The target is the tRNA threonylcarbamoyladenosine biosynthesis protein TsaE from Chitinophagales.

Target sequence: MTKNFSLSSLERLPDLASEIFLFCPNKKIFALSGEMGSGKTTLIGALCRMLGVKDRVTSPTFPIVNEYYATGRISHIDLYRLNSISEVLNIGIEEYLAGNEYCFIEWPQLIKILLPSDTVFIKIECDKEKRKITITSS

Starting minibinder sequence: MRRVFLRAHAFRDEDGRRRYRLPKEDINPDGDRHYVYSDLSWTPEEFRLILRALLRLFRRNGVDEVHFSLEVE

Co-folded model of the target and the binder:
Amino acid sequence: MTKNFSLSSLERLPDLASEIFLFCPNKKIFALSGEMGSGKTTLIGALCRMLGVKDRVTSPTFPIVNEYYATGRISHIDLYRLNSISEVLNIGIEEYLAGNEYCFIEWPQLIKILLPSDTVFIKIECDKEKRKITITSS
Amino acid sequence: MRRVFLRAHAFRDEDGRRRYRLPKEDINPDGDRHYVYSDLSWTPEEFRLILRALLRLFRRNGVDEVHFSLEVE
């Protein structure tokens, strides 16, 4: 199932996050793609806030994984700097995929073969000042 | 009973090196599909690690049987 959203203002970001969770009930693994600066971390931040995260959500590009806590563990993973499946496996990615806990992954290409079949794919495309967000869920 | 069918393709790249790839979309069931393989491929060492990770994930997700086949080119 695929649904498209358009975002032209950051003020509508909480509404978008709510609509994403309504479209994807009971989904835990979210894989986000889009160009650098397209808004992946910003959208993940809104999703995390909807889940009750109080902490500032920042890009985990350098630490690879940030963990947050609300009603349970929420993991935010950025694979941008990794170049091989062996590097990804060294961080223990399967622990985050198997835990039935929320997991938000930026730059998921290297691990697509490991992603569960019920993974939600979010694609962010920039069109001038607007964002087109495409959600694919099973 | 939960079963997974995992089909792999072993081939040689333009330098003659052994590479492995998996189906682009479906590592599941029915055996009678023509597979479109992934654009990504892996060395033998990388492929071994991928298989190990997949088997761990399958085990944790309650998969009872994994049926593996390897097409060698």
């Amino acid at each position: 199932m695929t649904k498209n959203f358009s975002l032209s203002s950051l003020e509508r970001l909480p509404d978008l996050a709510s609509e994403i969770f309504l479209f994807c009930p009971n989904k835990k693994i979210f894989a986000l793609s889009g160009e650098m600066g397209s808004g992946k971390t910003t959208l993940i931040g809104a999703l995390c806030r909807m889940l009750g995260v109080k902490d500032r959500v920042t890009s985990p590009t350098f630490p690879i994984v940030n963990e947050y806590y609300a009603t349970g563990r929420i993991s935010h993973i950025d694979l941008y700097r990794l170049n091989s499946i062996s590097e990804v496996l060294n961080i223990g990615i399967e622990e985050y995929l198997a835990g039935n806990e929320y997991c938000f992954i930026e730059w998921p290409q290297l691990i697509k073969i490991l992603l569960p079949s019920d993974t939600v794919f979010i694609k962010i495309e920039c069109d001038k000042e607007k964002r087109k967000i495409t959600i694919t869920s099973s | 009973m939960r079963r997974v069918f995992l089909r792999a393709h072993a081939f040689r790249d333009e330098d003659g090196r052994r590479r492995y790839r998996l189906p682009k979309e479906d590592i599941n069931p029915d055996g009678d599909r023509h597979y479109v393989y992934s654009d990504l491929s892996w060395t033998p060492e990388e492929f071994r690690l991928i298989l190990r990770a997949l088997l761990r994930l399958f085990r944790r997700n309650g998969v009872d049987e994994v049926h593996f086949s390897l097409e060698v080119e």

All structures and binding effects described here are computed predictions, not measurements.

## Candidate 1

The L40Y+L54F variant's predicted grip on the target is looser than before. Both swaps replace a binder leucine with an aromatic residue, in a loop and the helix respectively. Neither design can be placed reliably on the target, so contacts offer no explanation. The starting design remains the parent sequence.

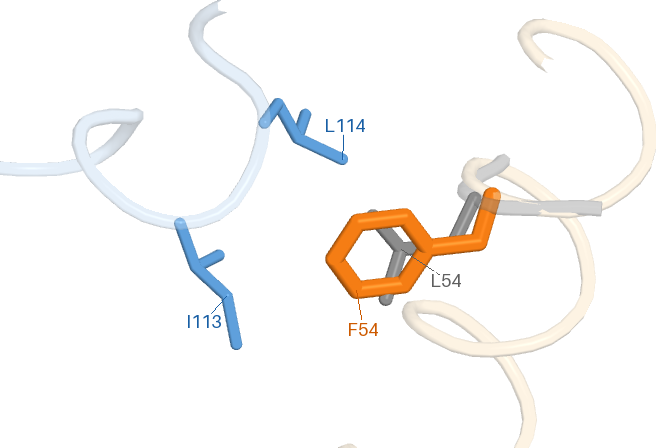
L54F near target Ile113 and Leu114, with the old side chain gray, the new one orange and target residues blue. Each close-up shows one of several predicted models, with close polar atoms joined by dashes; the discussion ignores those that don't recur across predictions.

## Candidate 2

Binding is evaluated for L49I+I50E, which is predicted to hurt it. The binder's helix trades one leucine for its isomer and a neighboring isoleucine for an acid. Placement stays uncertain, and neither swap is kept.

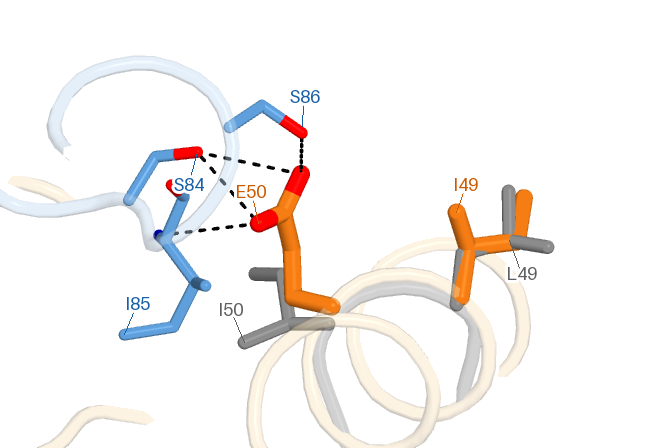
L49I+I50E near target Ser84, Ile85 and Ser86, with the old binder overlaid on the new pose.

## Candidate 3

The model says I50F+R56Y weakens the interface. The helix gains aromatic rings and loses a positive charge, but still finds no dependable position on the target. The parent sequence stands.

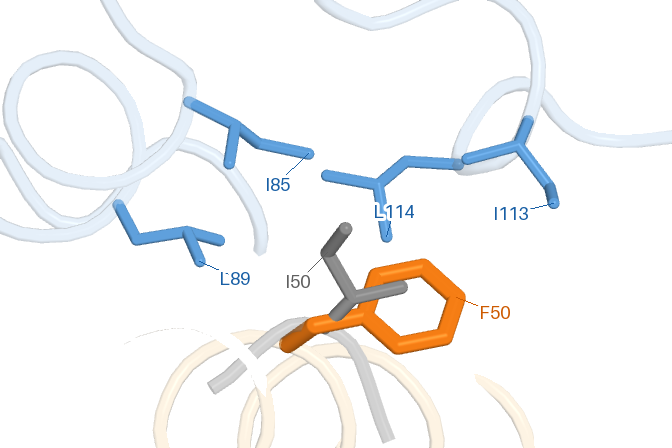
I50F near target Ile85, Leu89, Ile113 and Leu114.

## Candidate 4

The E46P+L54R variant is dropped, as it is predicted to bind worse. Proline constrains the helix backbone and arginine puts charge where a hydrophobic residue was. With the pose unresolved, the cause is unclear.

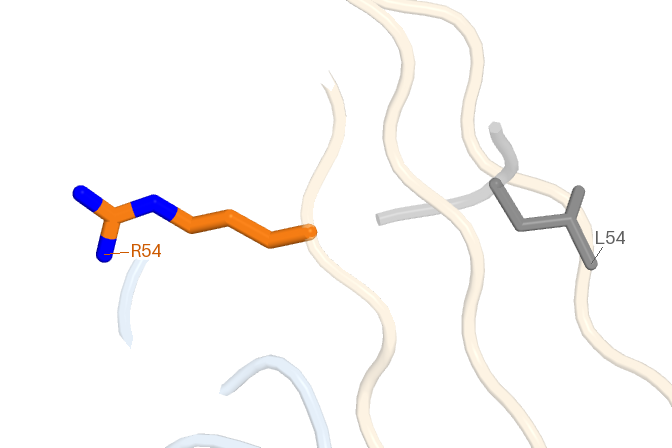
L54R, with the old binder overlaid on the new pose and no target residue close enough to draw.

## Candidate 5

Predicted binding after L54Q+R60K: reduced. Helix position 54 turns polar, while position 60 keeps its positive charge. There are again no trustworthy contacts to compare, and the pair is discarded.

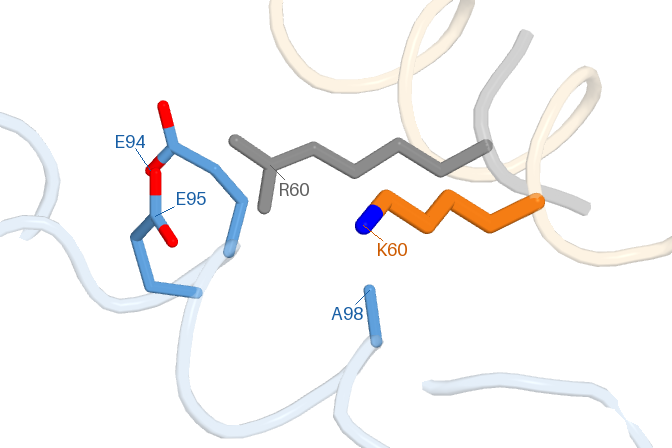
R60K near target Glu94, Glu95 and Ala98.

## Candidate 6

The E46R+L54R variant's modelled hold on the target is looser than the parent sequence's. Both swaps make the helix more positive without settling where it docks, and neither carries forward.

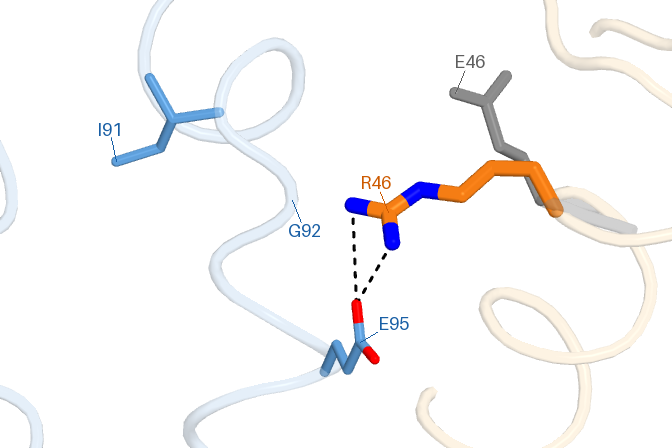
E46R near target Ile91, Gly92 and Glu95, with the old binder overlaid on the new pose.

## Candidate 7

Binding is evaluated for K24R+D32R, which is predicted to help greatly. The binder now takes a defined pose. Arg24, on its third strand, hydrogen-bonds to the backbone of target Ile113 and Leu115, while Arg32, on the fourth, makes no lasting contact.

Arginine's broad guanidinium group can bridge backbone carbonyls more readily than lysine's single amine. That makes Arg24 the likelier contributor, though the swaps are not tested separately. This becomes the parent sequence.

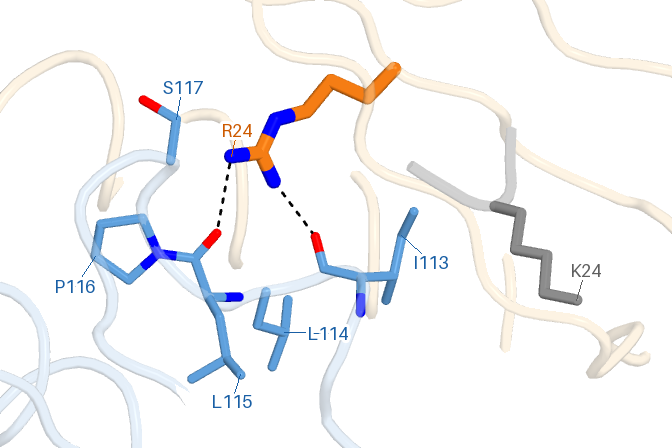
K24R near target Ile113 through Ser117, with the old binder overlaid on the new pose.

## Candidate 8

The model says D26N+V36I greatly weakens the interface. In the parent sequence, the binder's strand residues Asp26 and Val36 rest against target Ser117 and Ile113, respectively. Their replacements lose these contacts, and Arg24 loses its backbone hydrogen bonds.

Binder Leu22 and Ile50 now reach Ile113, which suggests that even conservative swaps can shift the fit. Both are rejected.

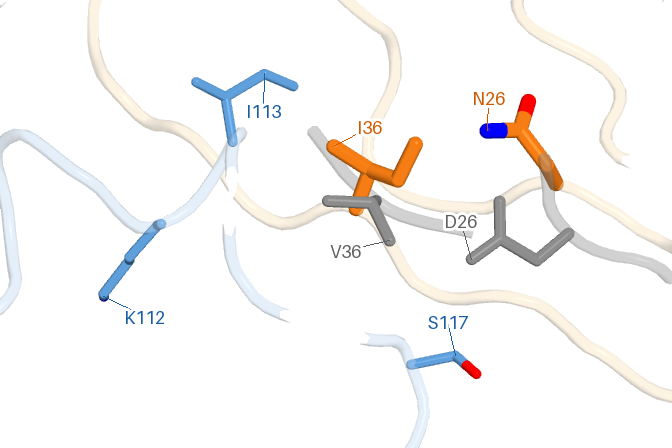
D26N+V36I near target Lys112, Ile113 and Ser117.

## Candidate 9

The R24L+R56Q variant is set aside, with far worse predicted binding. Leu24 lies against target Lys112 and Ile113, but its side chain cannot make arginine's hydrogen bonds. On the helix, neutral Gln56 only grazes target Glu94, where Arg56 formed a salt bridge. New hydrophobic contacts with Ile113 apparently cannot replace these polar anchors.

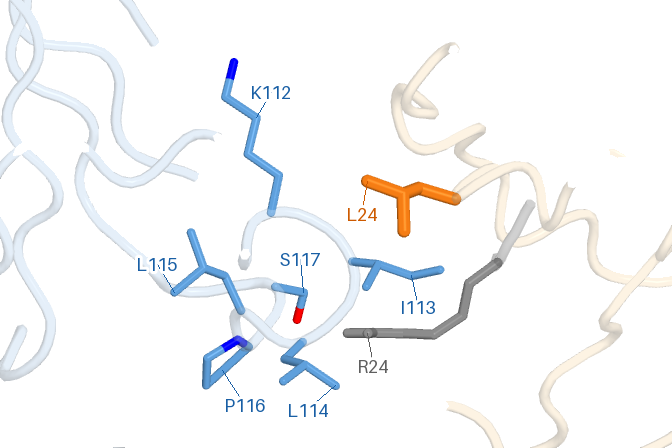
R24L near target Lys112 through Ser117.

## Candidate 10

Predicted binding after R24V+D26N: sharply reduced. Val24 gives up the backbone hydrogen bonds, and both Asn26 and binder His34 come away from target Ser117. The helix gains contacts with target Leu89 and Ile113, but these seem not to offset the strands' lost hold. The parent sequence stays.

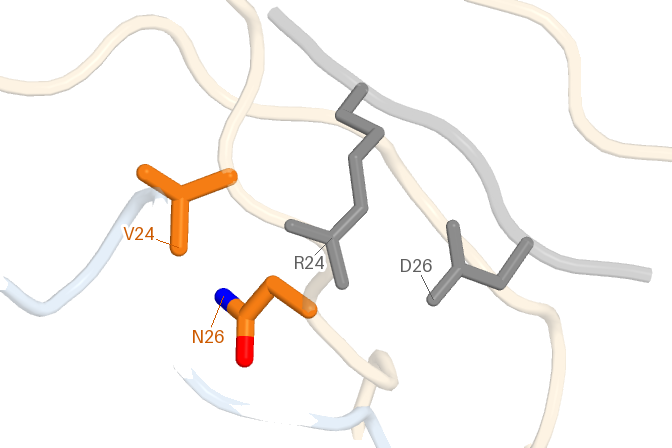
R24V+D26N, with the old binder overlaid on the new pose and no target residue close enough to draw.

## Candidate 11

The W42F+I50M variant's predicted grip is much looser than before. The binder's loop residue Trp42 spans target Ile85 and Ile113, whereas the smaller Phe42 reaches only Ile85. Met50 keeps Ile50's contact with Ile85 and adds Leu114. Other contacts appear too, so the shorter ring is at best a partial explanation. Neither swap is kept.

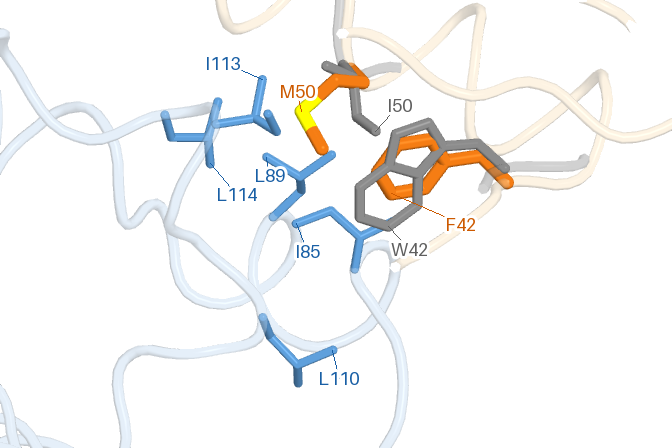
W42F+I50M near target Ile85, Leu89, Leu110, Ile113 and Leu114.

## Candidate 12

Binding is evaluated for W42F+E46L, which is expected to hurt it badly. Binder Trp42 and Glu46 both lean on target Ile85, and with both replaced the pose becomes unreliable. Phe42 recurs from the previous candidate, hinting that tryptophan's larger surface matters. The pair is dropped.

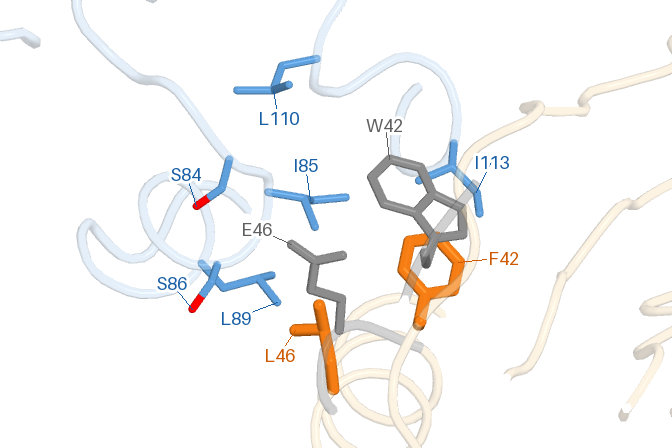
W42F+E46L near target Ile85, Ser86, Leu110 and Ile113.

## Candidate 13

The model says L49W+L57Y severely weakens the interface. On the binder's helix, Leu49 brushes target Ser86 and Leu89, while Leu57 nestles among Glu94, Leu97 and Ala98. The bulky replacements leave no dependable pose, perhaps because they crowd the helix off this surface. The parent sequence is unchanged.

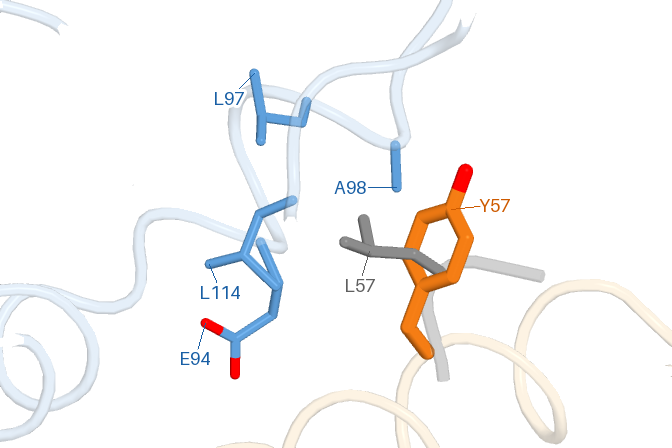
L57Y near target Glu94, Leu97, Ala98 and Leu114.

## Candidate 14

The Y37E+L49Q variant is a keeper, predicted to bind the target better. Gln49 hydrogen-bonds to target Ser86, which Leu49 only skimmed, and an amide is a natural partner for that hydroxyl. In the loop, Glu37 has no steady contact, giving up Tyr37's faint one with target Lys112.

Binder Leu22 and Arg24 also settle against Ile113, and Asn28 hydrogen-bonds to Ser117. The gain belongs to the pair, and both swaps enter the parent sequence.

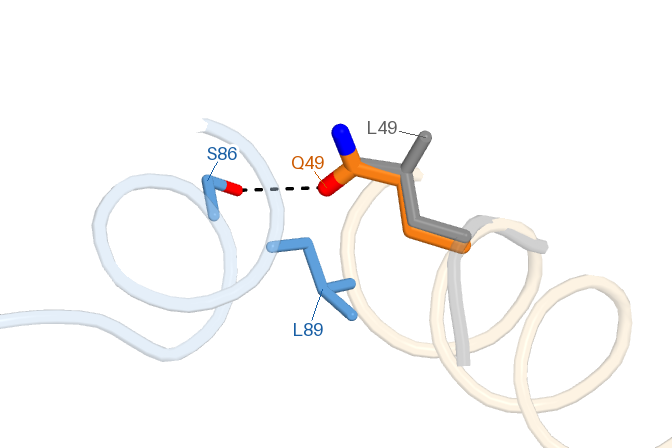
L49Q near target Ser86 and Leu89.

## Candidate 15

Predicted binding after E46S+I50L: greatly reduced. The short Ser46 scarcely reaches target Ile85, which Glu46 lay against. Leu50 retains Ile85 and Ile113 and adds Leu114, but binder Leu22 leaves Ile113 and Asn28 loses its bond to Ser117. Changes on the helix may thus unsettle distant contacts. Neither swap carries forward.

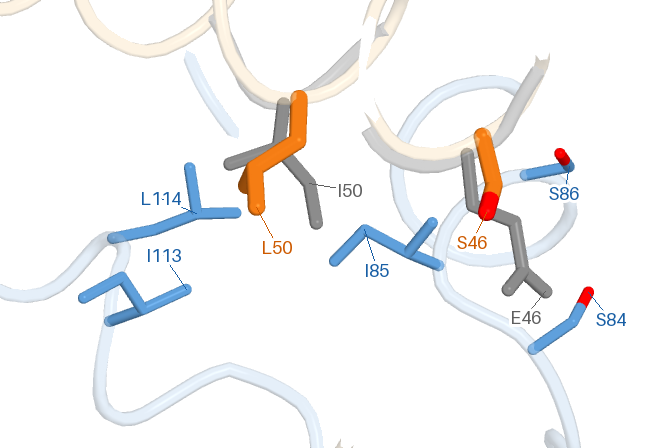
E46S+I50L near target Ile85, Ser86, Ile113 and Leu114.

## Candidate 16

The D26N+Q49Y variant's computed grip is far looser than before. It replaces the binder's Asp26 beside target Ser117 and the glutamine bonded to Ser86, and the pose becomes uncertain. Tyrosine can hydrogen-bond too, but its rigid ring may fit poorly here. The pair is rejected.

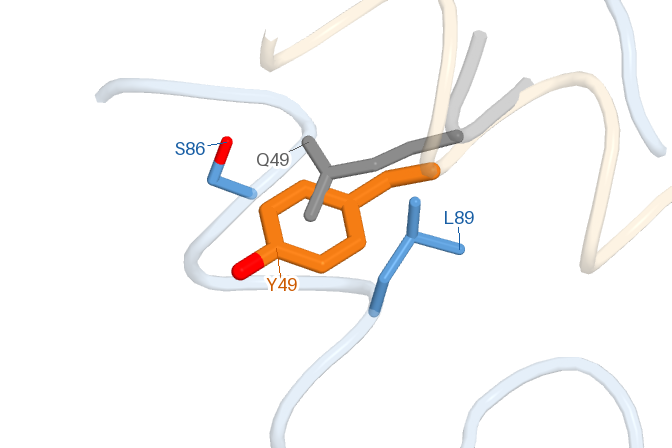
Q49Y near target Ser86 and Leu89.

## Candidate 17

Binding is evaluated for R32S+L57W, which is predicted to harm it substantially. Ser32 loses Arg32's marginal contact with target Met1 and Ser138. Trp57 keeps Ala98 and reaches Pro116, but gives up Leu57's contacts with Glu94, Leu97 and Leu114.

Binder Ala53 and Leu54 also lose contacts, as if the large ring displaces the helix. The parent sequence stands.

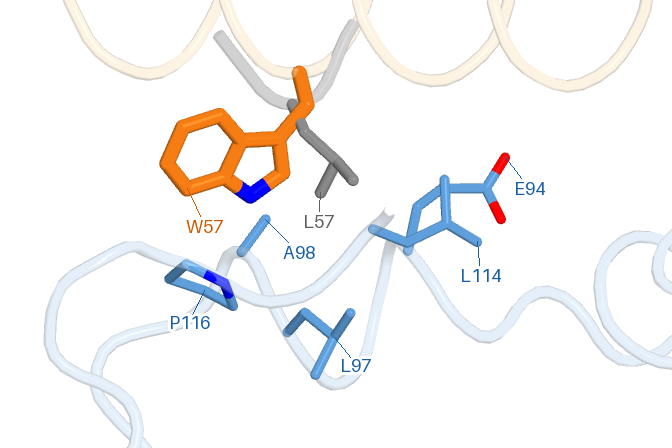
L57W near target Glu94, Leu97, Ala98, Leu114 and Pro116.

## Candidate 18

The model says E46L+L54F markedly weakens the interface. In the parent sequence, Glu46 lies against target Ile85, and Leu54 against Ile113 and Leu114. Although both replacements are hydrophobic, no reliable pose remains, suggesting that shape matters as well as oiliness. Neither is kept.

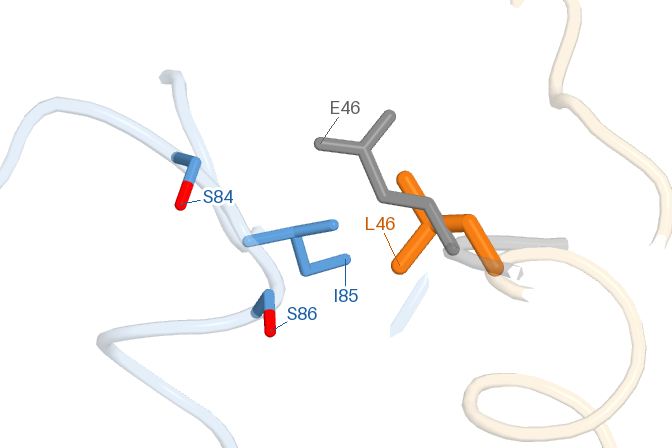
E46L near target Ser84, Ile85 and Ser86.

## Candidate 19

The D26F+L57E variant is discarded, with far worse binding predicted. Phe26 still meets target Ser117, but Glu57 leaves leucine's site and merely brushes Leu114 and Pro116. An acid probably suits neither that hydrophobic patch nor the adjacent target Glu94. Binder Leu22, Asn28 and Trp42 lose contacts too, despite a new backbone hydrogen bond between Glu37 and target Lys112.

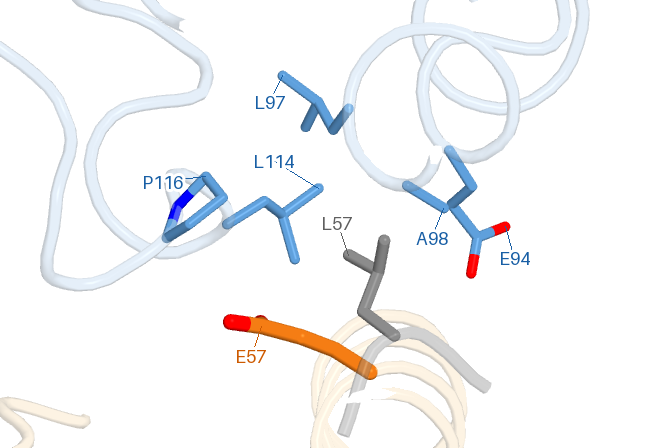
L57E near target Glu94, Leu97, Ala98, Leu114 and Pro116.

## What the target wants

The best design is candidate 14, carrying K24R+D32R+Y37E+L49Q. It has a confidently modelled interface and is predicted to bind far better than the starting design.

Final sequence: MRRVFLRAHAFRDEDGRRRYRLPREDINPDGRRHYVESDLSWTPEEFRQILRALLRLFRRNGVDEVHFSLEVE

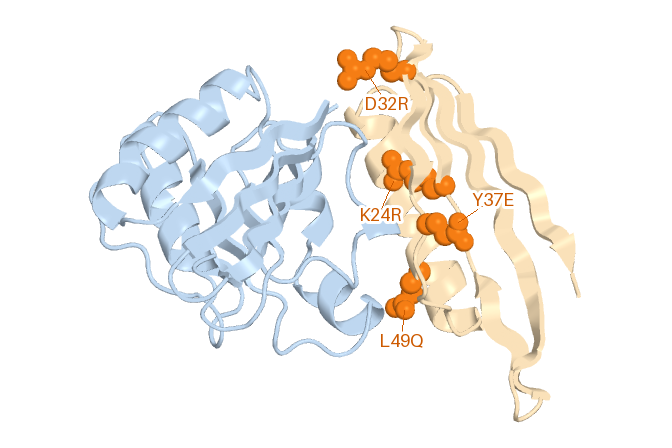
The final complex, with the target pale blue, the binder pale orange and side chains that differ from the start as orange spheres.

The predictions favor a hydrophobic center, in which binder Leu22, Val36, Leu40, Trp42, Ile50, Leu54 and Leu57 cover target Ile85, Leu97, Leu110, Ile113 and Leu114. Tryptophan is preferred at 42, and medium-sized aliphatic side chains at 50, 54 and 57.

Around that center, they favor matched polar partners. Binder Arg24 bonds to the backbone of target Ile113 and Leu115, while Asp26, Asn28 and His34 gather at Ser117. On the helix, Glu46 lies against Ile85, Gln49 bonds to Ser86, and Arg56 and Arg60 form salt bridges with Glu94 and Glu95.

Because every swap comes paired, lessons about single positions remain inferences. The predictions argue against hydrophobic replacements for Arg24, aromatic rings at 49, 54 or 57, an acid at 57, and even mild swaps such as D26N or W42F. They also disfavor trading the polar anchors for extra hydrophobic contact.